# Side-chain changes in an antibody Fv designed against a RidA family protein

The target is a RidA family protein from Epibacterium ulvae, and the binder is an antibody Fv. All structures and effects on binding described here are computed, and none has been tested by experiment.

Target sequence: MKISRQQIVAYVSVRFSGGSSGEQTEAVLQIMKQALEGAGSSMEKVVKVTIYVTDAAHFGPVNEVYERYLSALYPVRSLIAVDAWPLPFDVEIDCIAEV

Starting design: VH: QVQLVQSGAEVKKPGSSVKVSCKASGGNFGVNIFGWVRQAPGQGLEWVGSVIPVLDYTNYARKFQGRVTITADKSSNIAYMELTSLRFEDTAVYYCARDLNDGRHIKIDVNKIVMAVWGQGTTVTVSS VL: QSALTQPPSASGSPGQSVTISCTGTYNNIGGHNYVSWYQQHAGKVPKLMIFEVSKRPSGVPDRFSGSKSGNTASLTVSGLQAEDEADYYCSSFDSSINEQVFGGGTKLTVL

In silico complex, binder last:
Amino acid sequence: MKISRQQIVAYVSVRFSGGSSGEQTEAVLQIMKQALEGAGSSMEKVVKVTIYVTDAAHFGPVNEVYERYLSALYPVRSLIAVDAWPLPFDVEIDCIAEV
Amino acid sequence: QVQLVQSGAEVKKPGSSVKVSCKASGGNFGVNIFGWVRQAPGQGLEWVGSVIPVLDYTNYARKFQGRVTITADKSSNIAYMELTSLRFEDTAVYYCARDLNDGRHIKIDVNKIVMAVWGQGTTVTVSS
Amino acid sequence: QSALTQPPSASGSPGQSVTISCTGTYNNIGGHNYVSWYQQHAGKVPKLMIFEVSKRPSGVPDRFSGSKSGNTASLTVSGLQAEDEADYYCSSFDSSINEQVFGGGTKLTVL
């Protein structure tokens, strides 16, 4: 009998500037998916997601896109509104995944 | 080790076009940012543009807008830069470059283009 | 012409320290930490020496250091050696035009 658990094998942090907050979220999640797969993980192995937005008005559009990628997988999720960033993006998504 | 190998030297006439290839080995091709930088004889480095392969997202320096097309083929791990309507002043060495993405902590920021790995360069000579 | 201004030349004797400046604006240096420095020996491809203002990639000796103050980034080469004779370029992201920009380059001569 072997009992082992690999809790965290990849931390991926992605932001992308360009387009609406929904379009930025689409780009971020596509990049995150490919980064996880390249690290030997997958979207299905994501255990925690943190979403940062520059304005609470982005929560709706961001959530609509997010649900297409992750809603059935039920990772722990935090949504955080931050003040302003000095760079031209509205959303950043971080995740922690198992292998 | 991660390497970028570019296509060979080209001699072109004014008004023609050139397509330079950049084959990447190692790394995660789709999420790397590939940059193109040129250097005319005796001159400094000049940014041409970039691509993020997974998004097919490109950003071109305004100087080249309308004459440059940067593409990436994820199935072969090759990035391309095509420059059209060549002029004598386009004579330069054209480099591809990308970031080095080797950690367990993967941070991707399209505004932070860090050219960590460089191809050997492709000399393009425009002469009549 | 160049969005980032570097002195065209710098020099020092072996063992000394030399600092190369790179002056820009809030939009390309002061407001973020995306400054990089590249070394290019004559006839060779560029090599990344510093990224994110002050970080060294693996394999770059610690006598190369980077910093910034306000809108000016600096590369310092301490314990100068003959092989440090090269061209040095700063580079950064310029948020006002959404482009990567380079300095004009500094030729470092070791006397």

Residues are numbered sequentially along each chain, without an antibody numbering scheme. Binder residues are labelled heavy or light.

In the starting design, CDR-H3 runs alongside a target strand, forming backbone hydrogen bonds with target Y11, S13 and R15. CDR-H1 and CDR-H2 rest against the helix carrying target I31 and Q34, and CDR-H2 also covers target F16. Light H32, Y34 and F93 gather around L87 in a target loop. Each variant is made from the best design so far and compared with it.

1. Heavy L55I/Y57M changes CDR-H2, where L55 lies against target F16, A27, Q30 and I31, and Y57 also meets F16. The pair is predicted to impair binding and is dropped. Heavy I55 keeps only target F16 and I31, heavy M57 still touches F16, and heavy V110 loses it. Thinner coverage of this largely hydrophobic patch may be the cause, though neither substitution can be blamed alone.

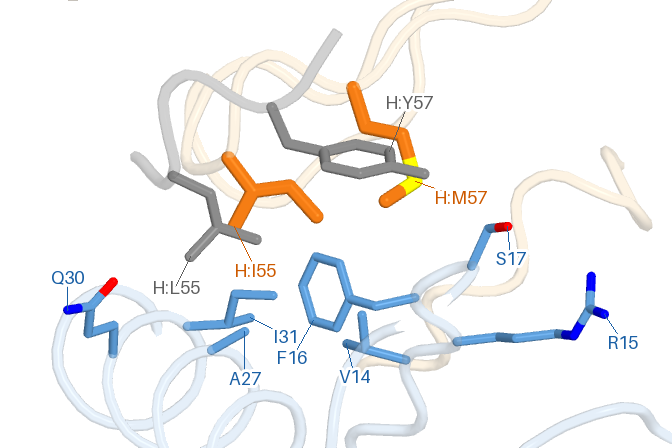
Heavy L55I/Y57M near target F16, A27, Q30 and I31, with old side chains gray, new ones orange and target residues blue. Each close-up shows one of several predicted models, with close polar atoms joined by dashes; only those that persist from model to model count as bonds in the text.

2. Heavy D109K reverses the charge of a CDR-H3 residue that forms a salt bridge with target R15. Predicted affinity is lower, so the aspartate stays. The variant's position on the target is too uncertain to read contacts from, but replacing an attraction to arginine with a repulsion is a plausible explanation.

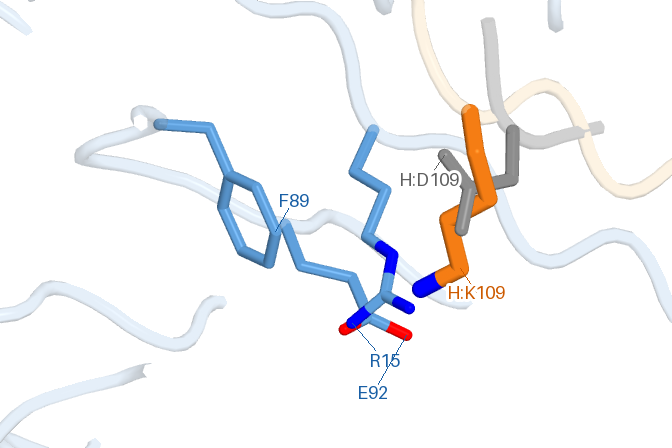
Heavy D109K, laid onto the earlier design's pose, with target R15, F89 and E92.

3. Heavy V110S/N111R alters neighbors in CDR-H3: V110 touches target F16, and N111 hydrogen-bonds to target S17. The predicted effect is strongly positive, and this becomes the best design so far. Heavy S110 keeps the F16 contact and adds hydrogen bonds to the backbone of target R15 and S17. Heavy R111 still bonds to S17 and stretches across target L87, P88 and F89, while heavy D109 also gains F89. Longer strand pairing and arginine's reach probably help, but their shares cannot be separated.

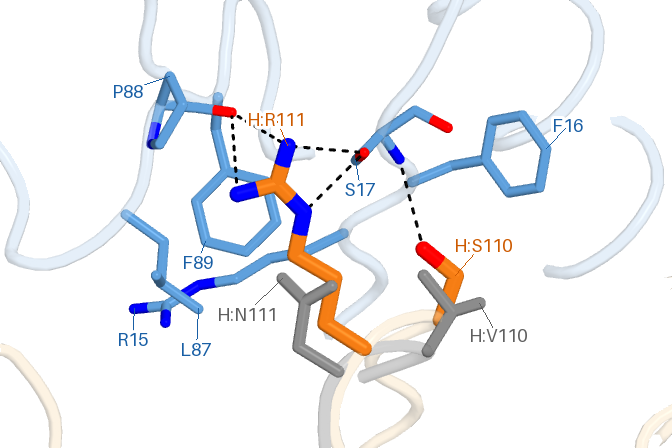
Heavy V110S/N111R with target R15, F16, S17, L87, P88 and F89.

4. Light F93D replaces a CDR-L3 aromatic ring resting on target L87 with a small acid. The variant is more likely to bind, by the model, and is carried forward. Light D93 only grazes L87, and heavy I106 loses its contact with target V12. The contacts do not explain the gain, although the ring is evidently dispensable.

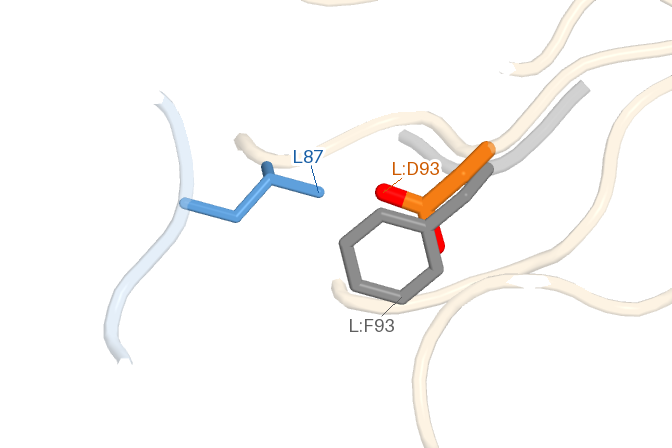
Light F93D beside target L87.

5. Heavy L55M puts a flexible, unbranched side chain in place of the leucine that meets target F16, A27, Q30 and I31. Predicted affinity is essentially unchanged, and leucine remains. Methionine loses Q30 but keeps the hydrophobic partners, which may be the ones that matter.

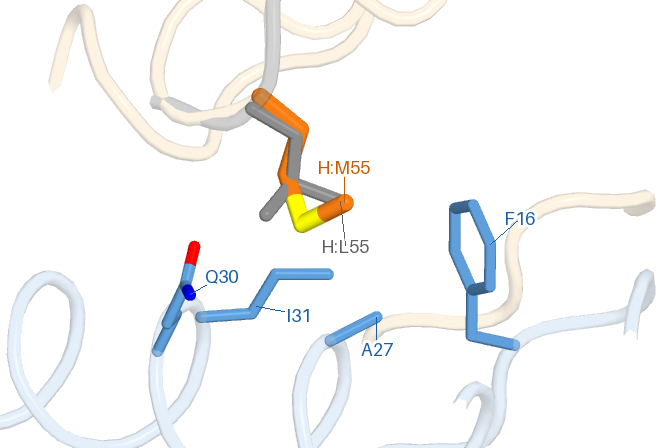
Heavy L55M with target F16, A27, Q30 and I31.

6. Heavy Y57R exchanges the tyrosine against target F16 for a charged residue. The model finds binding about as likely as before, so the substitution is set aside. Arginine also lies against F16, suggesting that its long stem and flat tip can stand in for a ring.

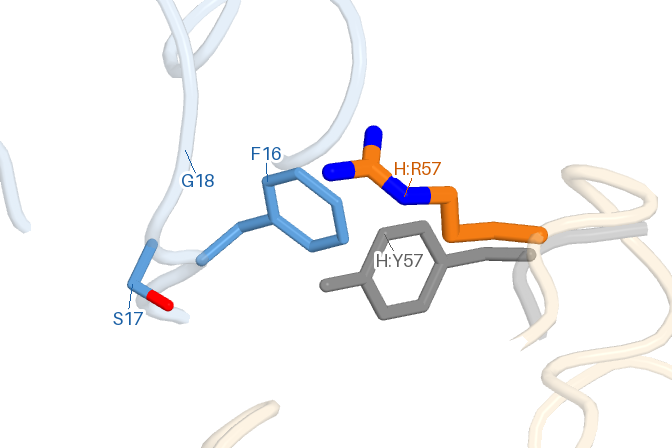
Heavy Y57R near target F16, S17 and G18.

7. Heavy V54I lengthens a CDR-H2 side chain that touches target I31 and Q34. The predicted effect is neutral, and valine is kept. Isoleucine meets the same helix residues, so the extra carbon seems to find nothing new to cover.

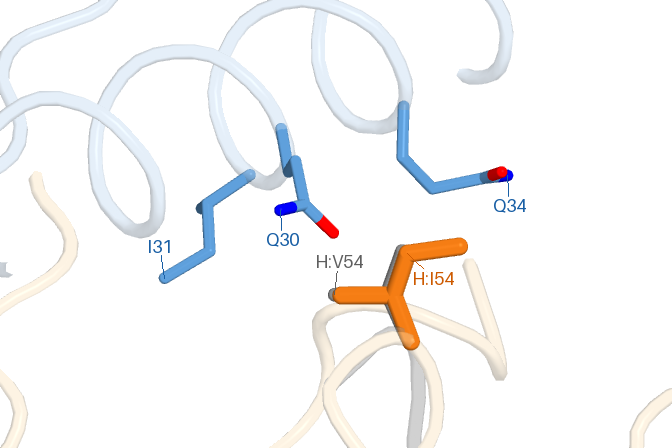
Heavy V54I with target Q30, I31 and Q34.

8. Heavy R104N shortens a CDR-H3 residue that, in the best design so far, touches target I8, A10 and V99 and pairs its backbone with target Y11. Predicted binding hardly moves, and arginine stays. Asparagine gives up I8 and V99 but retains A10 and the backbone bond, which probably matter more than the distant contacts.

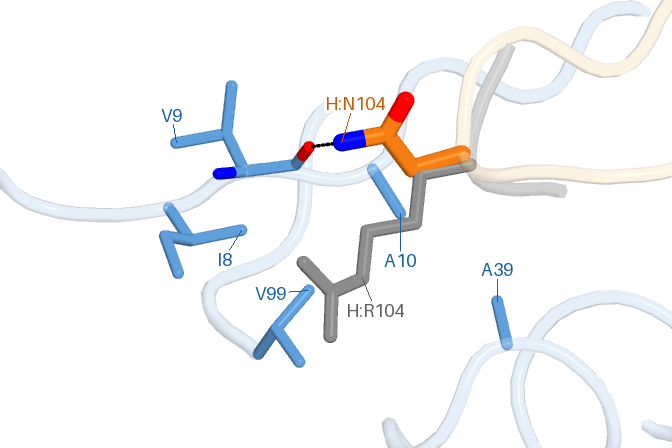
Heavy R104N with target I8, V9, A10, A39 and V99.

9. Heavy G30Y adds a large ring in CDR-H1, where glycine only brushes target Q34. It is predicted neither to improve nor to impair binding, and is not adopted. Tyrosine does settle against Q34, but covering a polar side chain at the edge of the site may be worth little.

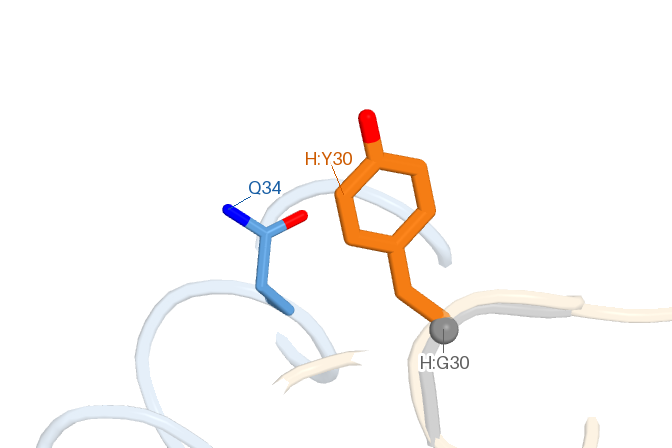
Heavy G30Y beside target Q34.

10. Heavy G30S gives the same glycine, with its faint touch on target Q34, a small polar side chain. Predicted affinity stays about level, so glycine remains. Serine also makes fuller contact with Q34. Since small and large replacements fare alike, this position appears permissive.

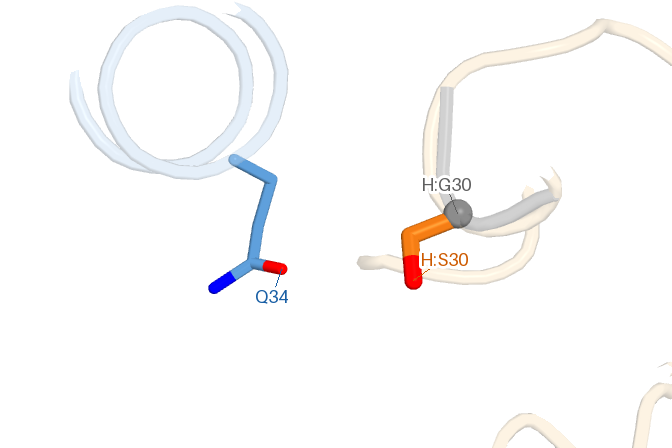
Heavy G30S beside target Q34.

11. Heavy R104W/light D93S changes both chains. Heavy R104 touches target I8, A10 and V99 and pairs with Y11, while light D93 skims target L87. Together the substitutions have no clear predicted effect, and neither is kept. Tryptophan preserves the arginine's contacts and adds target A39, including a hydrogen bond to its backbone, while serine makes no lasting contact. Heavy N28 gains target G38, and heavy I106 regains target V12. Either the added contacts contribute little or the substitutions offset each other.

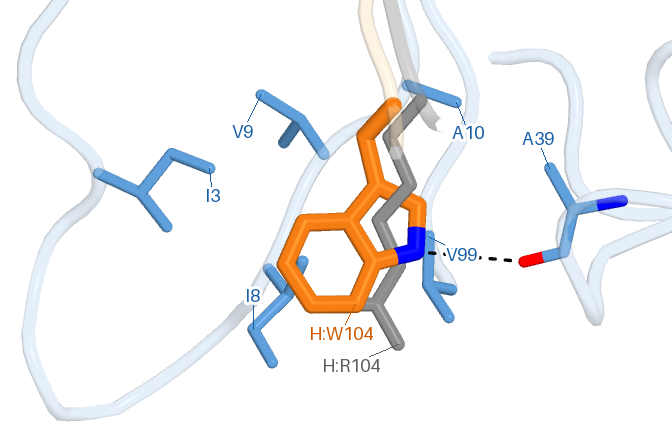
Heavy R104W with target I3, I8, V9, A10, A39 and V99.

12. Heavy I108F enlarges a CDR-H3 residue whose backbone pairs with target S13 and R15 and whose side chain meets target V14 and I31. This is predicted to improve binding, and the variant becomes the best design so far. Phenylalanine keeps the same bonds and partners. Its broader ring probably fills the hydrophobic space between strand and helix more completely.

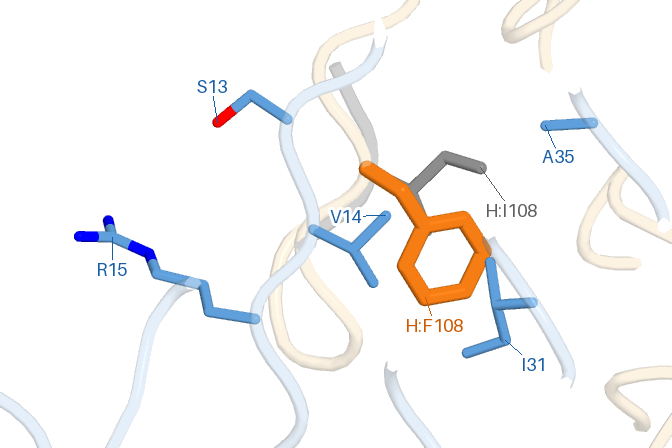
Heavy I108F with target S13, V14, R15, I31 and A35.

13. Heavy K107R swaps positive residues at a CDR-H3 position in faint contact with target S13. Predicted affinity is much the same, and lysine is retained. Arginine merely brushes target Y11 and S13, while heavy R111 recovers a contact with target L87 that had lapsed. Side chains on a strand alternate in direction, so this one likely points away from the space its neighbors fill.

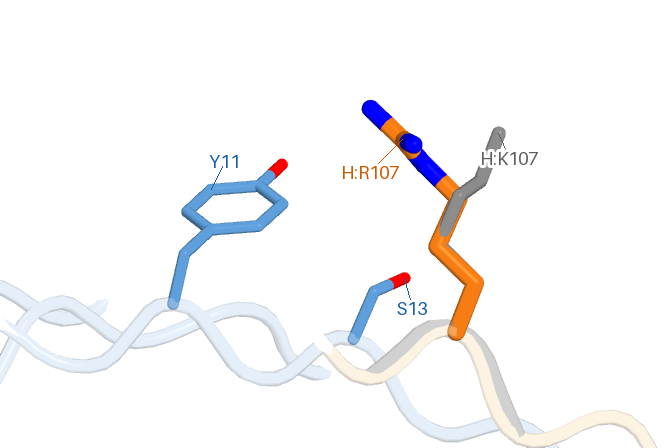
Heavy K107R near target Y11 and S13.

14. Heavy L55F brings an aromatic ring to the leucine's patch of target F16, A27, Q30 and I31. By the model, the variant is about equally likely to bind, so leucine stays. Phenylalanine reaches the same residues, but heavy V54 loses target I31. The patch seems to accept several hydrophobic shapes without rewarding extra bulk.

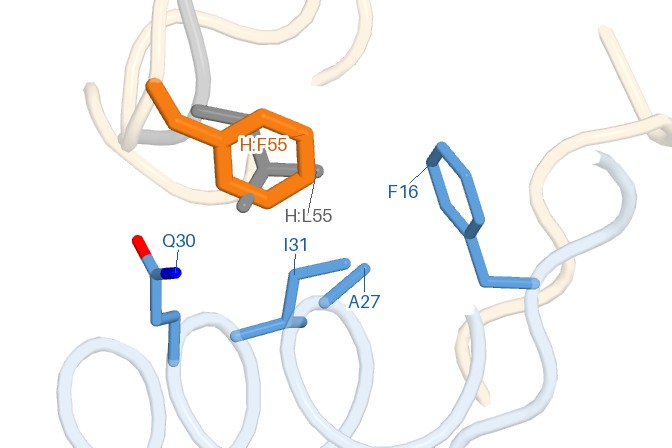
Heavy L55F with target F16, A27, Q30 and I31.

15. Heavy D109K returns in the current background, where the aspartate touches target F89 as well as forming its salt bridge with target R15. Predicted affinity is far lower, and the variant is discarded. Lysine finds a salt bridge with target E92 and hydrogen bonds with S13 and the target's R15, the latter through backbone, but places its positive charge close to R15. Heavy S110 loses its backbone pairing with R15, heavy I52 loses target F16, and contacts along the target helix shift. Repulsion and disturbed pairing probably outweigh the new bonds.

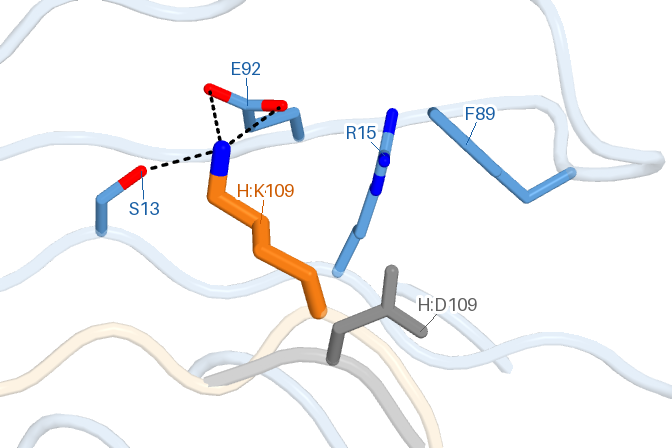
Heavy D109K with target S13, R15, F89 and E92.

16. Light S95G removes a CDR-L3 side chain that just reaches target L87. The predicted effect is negligible, and serine is kept. Glycine has no consistent contact with the target, while heavy R111 picks up L87. The serine apparently contributes little.

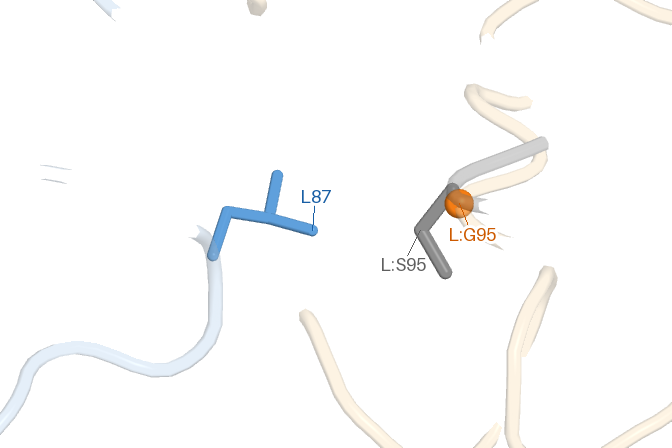
Light S95G near target L87.

The best design overall is variant 12, which carries heavy I108F/V110S/N111R and light F93D. Its predicted binding is far better than that of the starting design, and its interface is modelled with confidence.

Final design: VH: QVQLVQSGAEVKKPGSSVKVSCKASGGNFGVNIFGWVRQAPGQGLEWVGSVIPVLDYTNYARKFQGRVTITADKSSNIAYMELTSLRFEDTAVYYCARDLNDGRHIKFDSRKIVMAVWGQGTTVTVSS VL: QSALTQPPSASGSPGQSVTISCTGTYNNIGGHNYVSWYQQHAGKVPKLMIFEVSKRPSGVPDRFSGSKSGNTASLTVSGLQAEDEADYYCSSDDSSINEQVFGGGTKLTVL

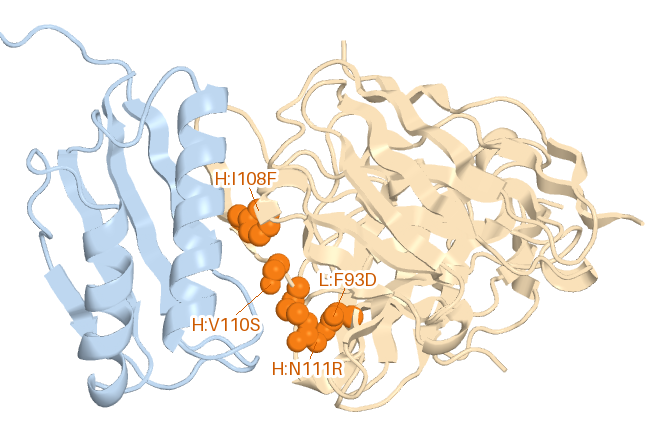
The final complex, with the target pale blue, the binder pale orange and side chains that differ from the start as orange spheres.

The predictions favor a binder whose CDR-H3 pairs with the target strand from Y11 to R15. Along that stretch, they favor an aromatic ring at heavy 108 against target V14 and I31, and aspartate at heavy 109 facing target R15. Serine at heavy 110 and arginine at heavy 111, supported only as a pair, extend the interface to target S17 and F89.

Around this core, heavy V31, I52, V54 and L55 give hydrophobic cover to the target helix and F16, and light H32 and Y34 lie against target L87, with Y34 also hydrogen-bonding to target R15. Light 93 is predicted to do better as aspartate than as phenylalanine, for unclear reasons. The single substitutions tried at heavy 30, 54, 55, 57, 104 and 107 and light 95 make little predicted difference, even when they add contacts. The predictions argue against combining heavy L55I with Y57M and, most firmly, against a positive charge at heavy 109 beside target R15.